User: What surface does this nanobody cover on its target, a sensory transduction regulator from Paracoccus?

Target: MAQLDHRIQADETHPIDIAEAVALRRGWEFQRMADDQIAVTIRGQWRDHALTLAWSGRDEMLRLICCFDLDPPEARMPALYQLLNLVNDEVWDGSFAFWPQQRVMVWRYGLVLSGQALAEDGQIDCMIRSAVENCERFHPSFQSACRGGEPEAALALALPVALARAA

Starting binder: EVQLVESGGGLVQPGGSLRLSCAASDYISSFFWIGWYRQAPGKGREFVAAIILNIKTEYADSVKGRFTISRDNSKNTVYLQMNSLRAEDTAVYYCAANDIEGSTYLYWGQGTQVTVSS

This is the structural model for those sequences.
Amino acid sequence: MAQLDHRIQADETHPIDIAEAVALRRGWEFQRMADDQIAVTIRGQWRDHALTLAWSGRDEMLRLICCFDLDPPEARMPALYQLLNLVNDEVWDGSFAFWPQQRVMVWRYGLVLSGQALAEDGQIDCMIRSAVENCERFHPSFQSACRGGEPEAALALALPVALARAA
Amino acid sequence: EVQLVESGGGLVQPGGSLRLSCAASDYISSFFWIGWYRQAPGKGREFVAAIILNIKTEYADSVKGRFTISRDNSKNTVYLQMNSLRAEDTAVYYCAANDIEGSTYLYWGQGTQVTVSS
Repeated sequence: MAQLDHRIQADETHPIDIAEAVALRRGWEFQRMADDQIAVTIRGQWRDHALTLAWSGRDEMLRLICCFDLDPPEARMPALYQLLNLVNDEVWDGSFAFWPQQRVMVWRYGLVLSGQALAEDGQIDCMIRSAVENCERFHPSFQSACRGGEPEAALALALPVALARAA
Repeated sequence: EVQLVESGGGLVQPGGSLRLSCAASDYISSFFWIGWYRQAPGKGREFVAAIILNIKTEYADSVKGRFTISRDNSKNTVYLQMNSLRAEDTAVYYCAANDIEGSTYLYWGQGTQVTVSS
């Protein structure tokens, strides 16, 4: 049961306002796209990662999408989909999907704030960093699958979590 | 359901310019990926340009330097500015988007014809 918290007053901050404050505190490059949307760029070891957080008032959910382009040959699509299943079995804080028409791999996570739950800066900080860390962790696996690697061997190329966080 | 309506197509001389518009029936800020494809007669649909969630834009090699994609969230509209048009740019241009709800499904407009000829 949540404690009574005198800080839950009428000054509630919109989740995207909190995300902007997190980006400022972390020194991440960002652009406020709308009242309900912010784009953030975070330097990784492999690349700069672009991600967007968007608030869905209808679903009371703060959504995060992080993506990178991936151009698998058509013949490699079955191996890529098999690898996606193996990779997604390794993660709890989001999931990967490949969007074949757009030729992008996407990482998605939704923070449910229904029931008048309040977003906290630590939650938003964590979901942002986790997106970058997982993209860093598994991009070698995805590249290997595109280049002919078998899915289980490609999974073994994933970076250790500690190395992905150092990024 | 999202509806996308393209406009701004027409007949233009080689070297000319056109600006295509794509008006969305829903909040454009909900789209993770929004862009343009084109299809010439008897050919497959080909990627032209897209805006990906932040300021990142992607272009087909064949249009880099000549086409610019942009959006105006206050008008719920995405634009494709096409400069230095060539005969091979003749096609039906389609606006396409998916939403941030994460479906791989693209919503497609009905298309607008661009014809580049003397």

Advisor: It covers a face of strands, including target T52, I65 and W99, and loops bearing target D59, Q101 and Q102. Numbering is sequential along each chain, not by an antibody scheme. All structures and binding outcomes here are computed, not measured.

User: In round one, does L106->V make the binder stickier?

Advisor: No, it is predicted to be far less sticky. In the binder's CDR3, L106 rests against target Q101 and Q102. With valine, no reliable complex emerges, perhaps because the shorter side chain cannot fill that space.

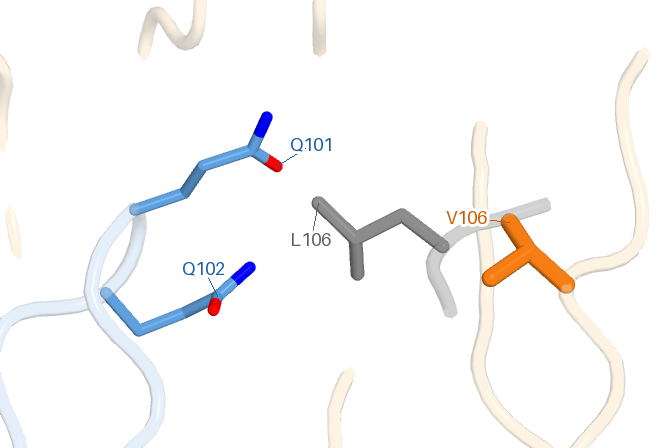
Binder L106->V beside target Q101 and Q102, with the old side chain gray, the new one orange and target residues blue. The close-ups each come from a single predicted structure, whose polar contacts are dashed; the text goes by what most predictions agree on, which may be fewer bonds.

User: Would E101->W strengthen the grip?

Advisor: No, predicted binding stays roughly where it was. This CDR3 glutamate sits near the like charge of target D59. Tryptophan removes that pairing and lies against target S56 and R63, with no net benefit, so glutamate stays.

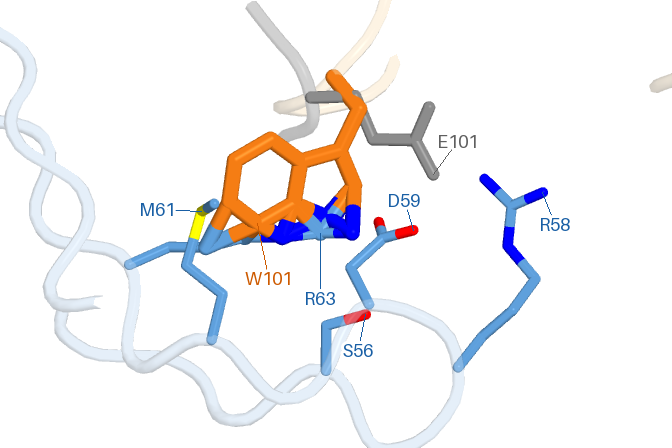
Binder E101->W among target S56, R58, D59, M61 and R63.

User: Would ordering N98->I give me a better binder?

Advisor: No, a far worse one in the prediction. Binder N98, in CDR3, touches target W99, while the isoleucine variant finds no dependable placement. The loop may need something small and polar here.

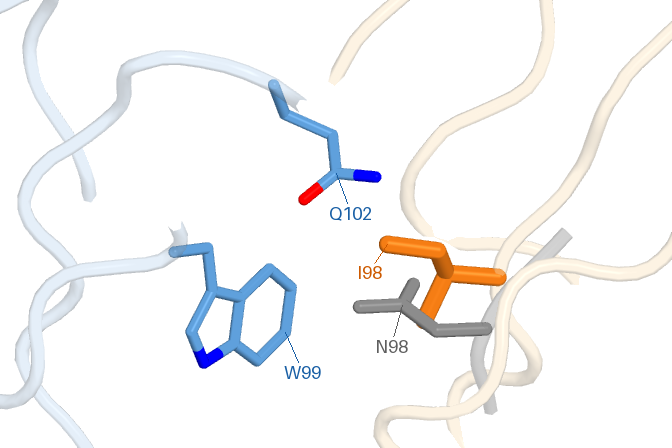
Binder N98->I near target W99 and Q102.

User: Does T104->S cost us any binding?

Advisor: No, it gains predicted binding and becomes the best design so far. Serine keeps this CDR3 position against target W99, and its backbone now hydrogen-bonds to target Q102. Binder E101 also gains a backbone hydrogen bond to target R63. Dropping threonine's methyl group may let the loop settle better.

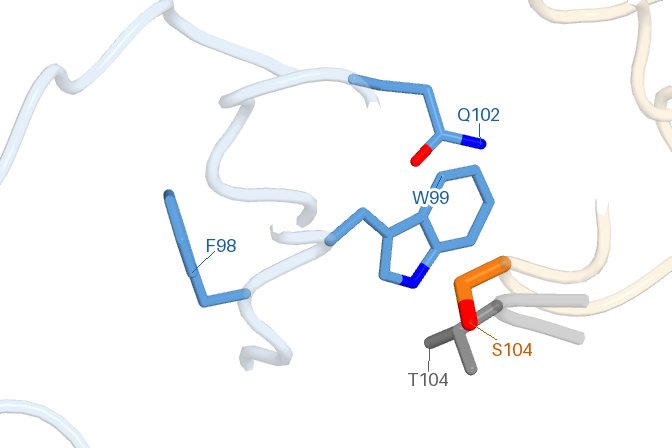
Binder T104->S with target F98, W99 and Q102.

User: With S104 in place, does E58->M make it stickier?

Advisor: No, the modelled binder is far less sticky. E58, in CDR2, lies near target D69, so removing its negative charge looks helpful. Yet no convincing complex forms, which the contacts do not explain.

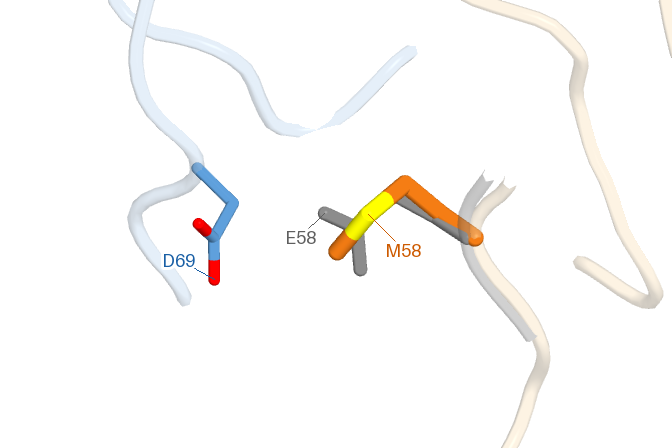
Binder E58->M near target D69, with the variant laid onto the earlier pose.

User: Would N98->F tighten its hold?

Advisor: No, it is expected to weaken the grip greatly. Binder N98 now only grazes target W99 and Q102, yet phenylalanine leaves the docking uncertain, as isoleucine did. I infer that hydrophobic bulk disturbs the loop here.

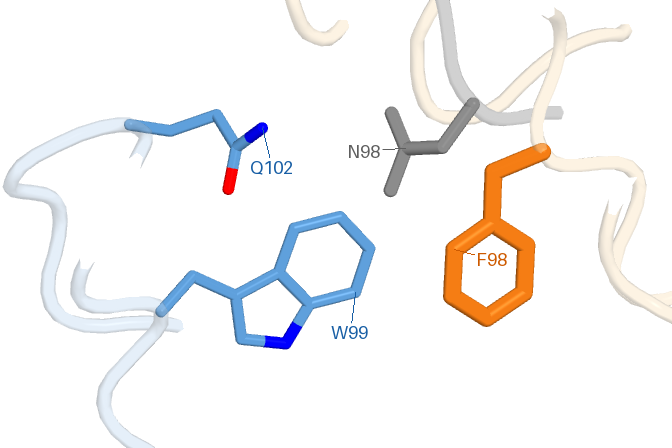
Binder N98->F beside target W99 and Q102.

User: Would ordering W33->F, E58->M, N98->D and S103->T together get me a better binder?

Advisor: Yes, a better predicted binder, and all four carry forward. In CDR1, F33 lies against target Q102, as tryptophan did. Binder M58 replaces the charge near target D69 with a nonpolar contact on target V104. In CDR3, D98 has no lasting target contact, and T103 brushes target W99 and R108, as serine did. This round cannot credit any single substitution, but M58 fared badly alone, so its effect evidently depends on context.

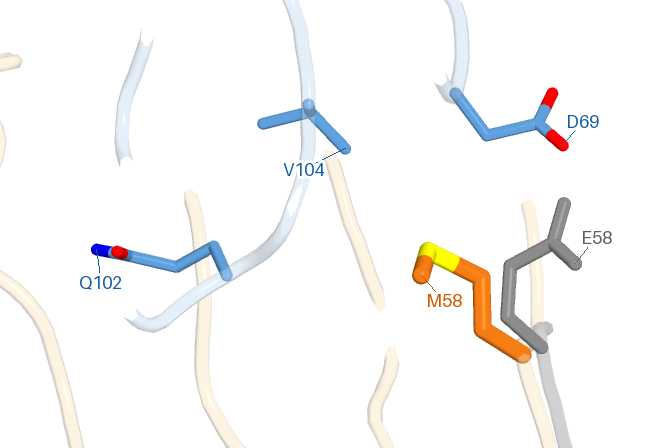
Binder E58->M with target D69, Q102 and V104.

User: Does L106->Y cost anything in binding?

Advisor: Yes, much of the predicted binding is lost. Leucine's contact with target Q101 and Q102 gives way to an uncertain complex. Since smaller valine and larger tyrosine both fare badly, this spot probably needs leucine's size and shape.

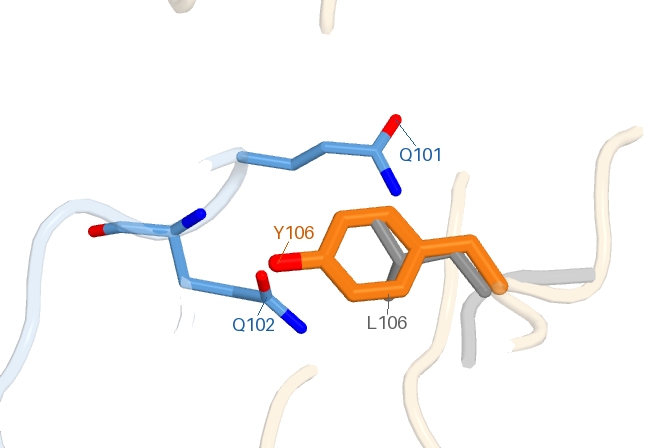
Binder L106->Y by target Q101 and Q102, with the variant laid onto the earlier pose.

User: Does S104->T make the current design stickier?

Advisor: No, it is computed to be much less sticky. Threonine still meets target W99, but the backbone hydrogen bond to target Q102 disappears. This mirrors round four and suggests that the extra methyl hinders the loop's approach.

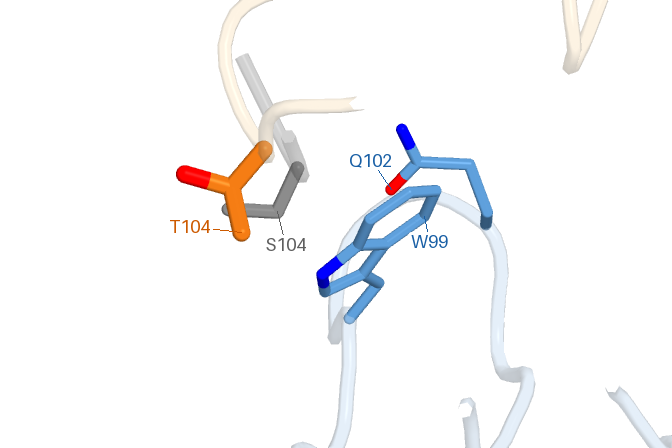
Binder S104->T next to target W99 and Q102.

User: Would G102->R strengthen the grip?

Advisor: No, it weakens the modelled grip. This CDR3 glycine hydrogen-bonds through its backbone to target R108, whereas arginine makes no stable contact. Binder F32 also leaves target A54, and binder E101 loses its backbone bond to target R63. The loop may need glycine's flexibility, and a positive charge may suit this arginine-bearing patch poorly.

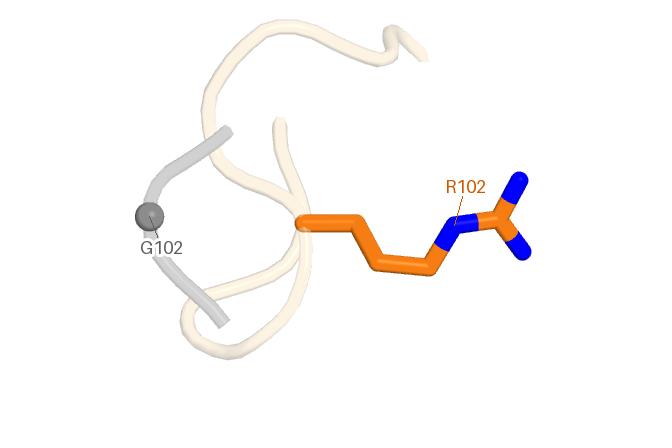
Binder G102->R, with the old binder laid onto the new pose and no target residue close enough to draw.

User: Would I get a better binder by ordering S104->G?

Advisor: No, the prediction is a worse binder. Glycine keeps the backbone bond to target Q102 but gives up the contact with target W99. Binder F32 shifts from target T52 and A54 to target C67, W99 and V106, and binder E101 loses its backbone bond to target R63. Of the three residues tried at 104, only serine makes both local contacts, which may explain its advantage.

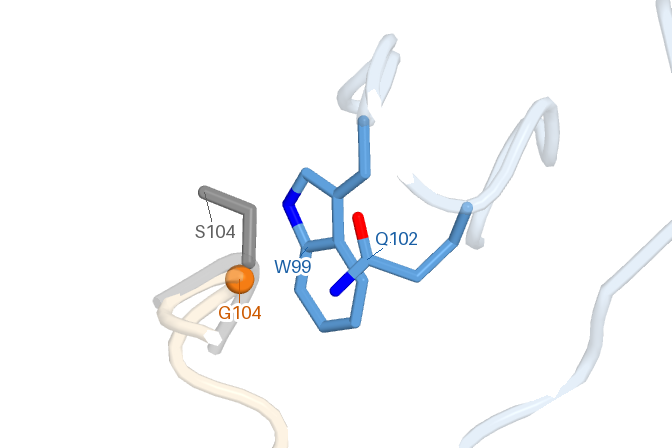
Binder S104->G beside target W99 and Q102.

User: Is there a binding cost to F33->V?

Advisor: Yes, a large predicted loss. The binder's ring rests on target Q102, and with valine there is no trustworthy docking. Valine is probably too short to replace that broad, flat surface.

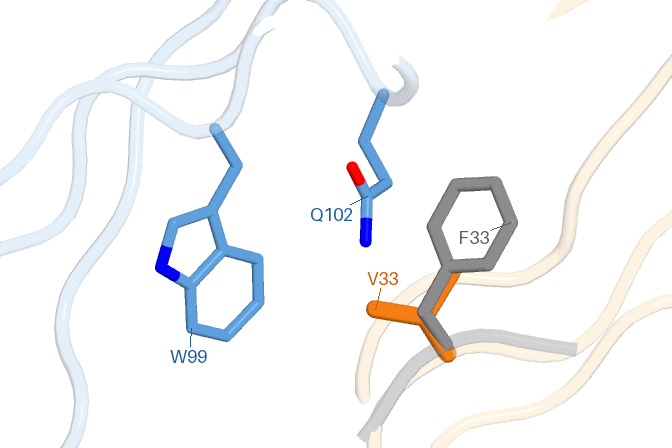
Binder F33->V near target W99 and Q102, with the variant laid onto the earlier pose.

User: Does F33->W make it stickier?

Advisor: No, it is predicted to be less sticky. Tryptophan keeps the contact with target Q102 and adds a hydrogen bond to that residue's backbone. However, binder F32 loses target A54, binder N54 loses its hydrogen bond to target Q37, and binder M58 loses target V104. The larger ring seems to nudge its neighbours out of place. This isolates one substitution from round seven and favors phenylalanine in this background.

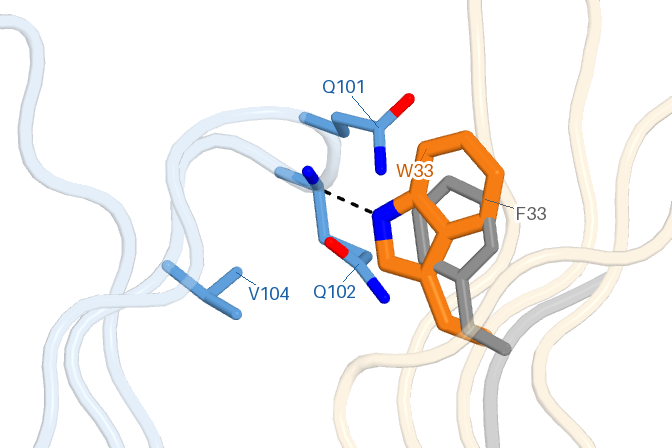
Binder F33->W with target Q101, Q102 and V104.

User: Would E101->Q firm up the grip?

Advisor: No, computed binding is about unchanged. Binder E101 now forms a salt bridge with target R58 and a backbone hydrogen bond to target R63, while glutamine only skims both. Given the tryptophan result too, those bonds may add little overall. Glutamate stays.

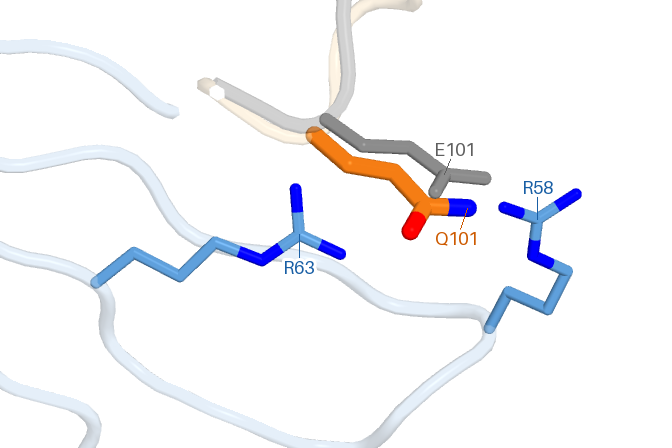
Binder E101->Q near target R58 and R63.

User: Would ordering L53->A improve on the binder I have?

Advisor: No, an equivalent binder is expected, so leucine stays. In CDR2, L53 nestles against target A50, L51, T52, I65, C66 and C67, with a backbone bond to T52. Alanine keeps only A50. Binder F32 trades target A54 for C67 and W99, binder I55 gains target T41, and binder N54 loses its bond to target Q37. The neighbours' new packing may offset the losses.

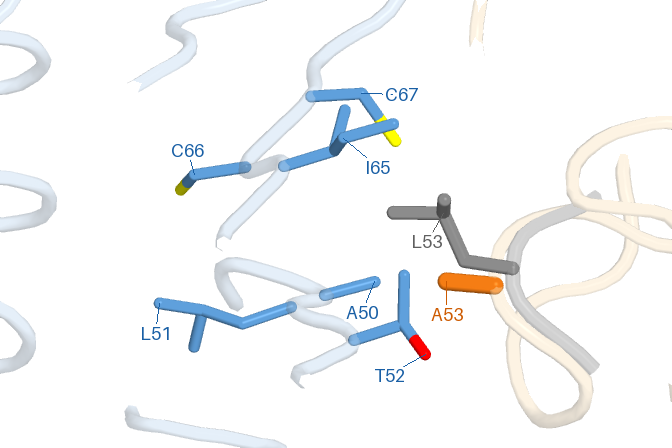
Binder L53->A over target A50, L51, T52, I65, C66 and C67.

User: Does I100->K cost us binding?

Advisor: No, it gains binding in the model and becomes the best design so far. At this CDR3 position, isoleucine and lysine alike make only glancing contact with target R63, so the contacts leave the gain unexplained. Lysine may simply suit an exposed position better.

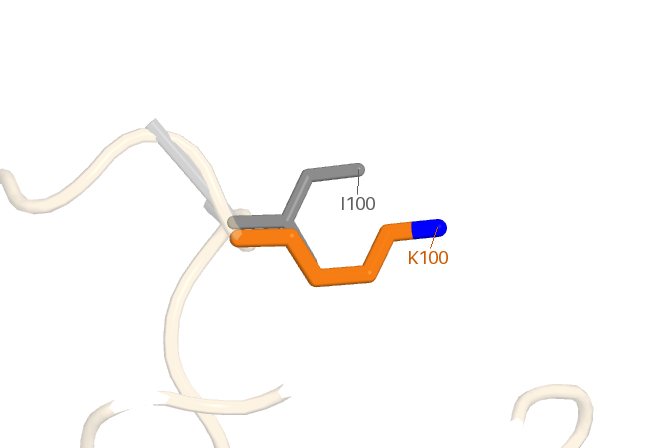
Binder I100->K, with no target residue close enough to draw.

User: Do S29->I, F32->D, F33->V and I55->V together make it stickier?

Advisor: No, the predicted binder is far less sticky, with no credible complex. In CDR1, S29 had touched target M33 and made a backbone bond to target Q37, F32 had covered target T52, A54 and I65, and F33 had met target Q102. In CDR2, I55 had lain on target A39 and A50. Aspartate seems ill suited to that largely nonpolar patch, and F33->V has already fared badly alone, but this round cannot divide the blame.

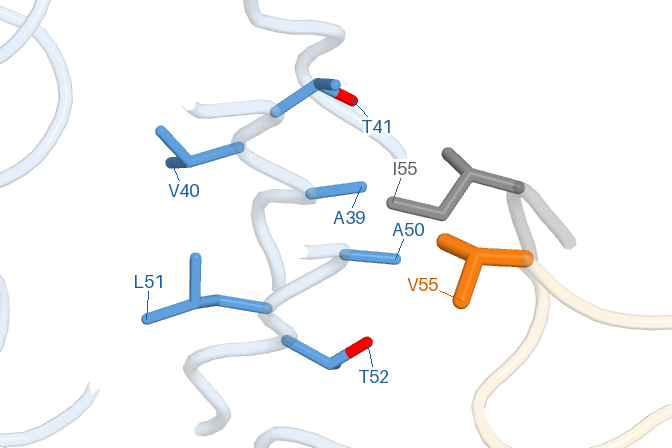
Binder I55->V near target A39, V40, T41, A50, L51 and T52.

User: Which design comes out best?

Advisor: The one from round sixteen, carrying W33->F, E58->M, N98->D, I100->K, S103->T and T104->S. It is predicted to bind far better than the start, with a confidently modelled interface.

Its sequence is: EVQLVESGGGLVQPGGSLRLSCAASDYISSFFFIGWYRQAPGKGREFVAAIILNIKTMYADSVKGRFTISRDNSKNTVYLQMNSLRAEDTAVYYCAADDKEGTSYLYWGQGTQVTVSS

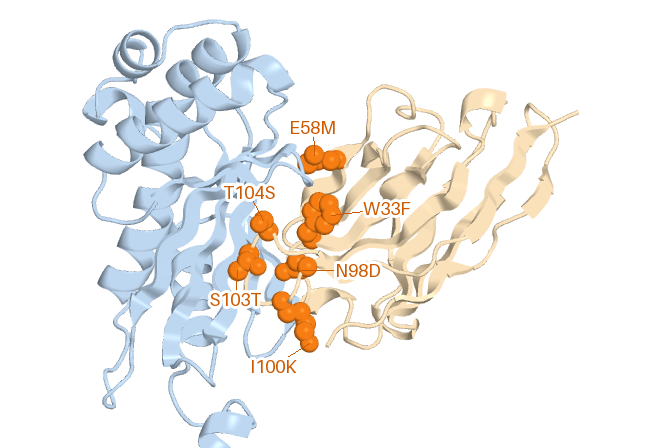
The final complex, with the target pale blue, the binder pale orange and side chains that differ from the start as orange spheres.

User: What does this target want from a binder?

Advisor: The predictions favor a close fit around target W99, Q101 and Q102: phenylalanine at binder 33, serine at 104 and leucine at 106. They also favor glycine at binder 102, whose backbone reaches target R108, and lysine over isoleucine at 100. Small polar residues appear to suit binder 98.

Nonpolar binder F32, L53 and I55 cover the target's strands, although L53 can shrink without predicted loss. Binder M58 meets target V104 but is favored only alongside its companion substitutions. Binder 101 is tolerant, despite its salt bridges to target R58 and R63 in the final model.

The predictions argue against hydrophobic bulk at binder 98, arginine at 102, threonine or glycine at 104, and the smaller or larger replacements tried at 33 and 106.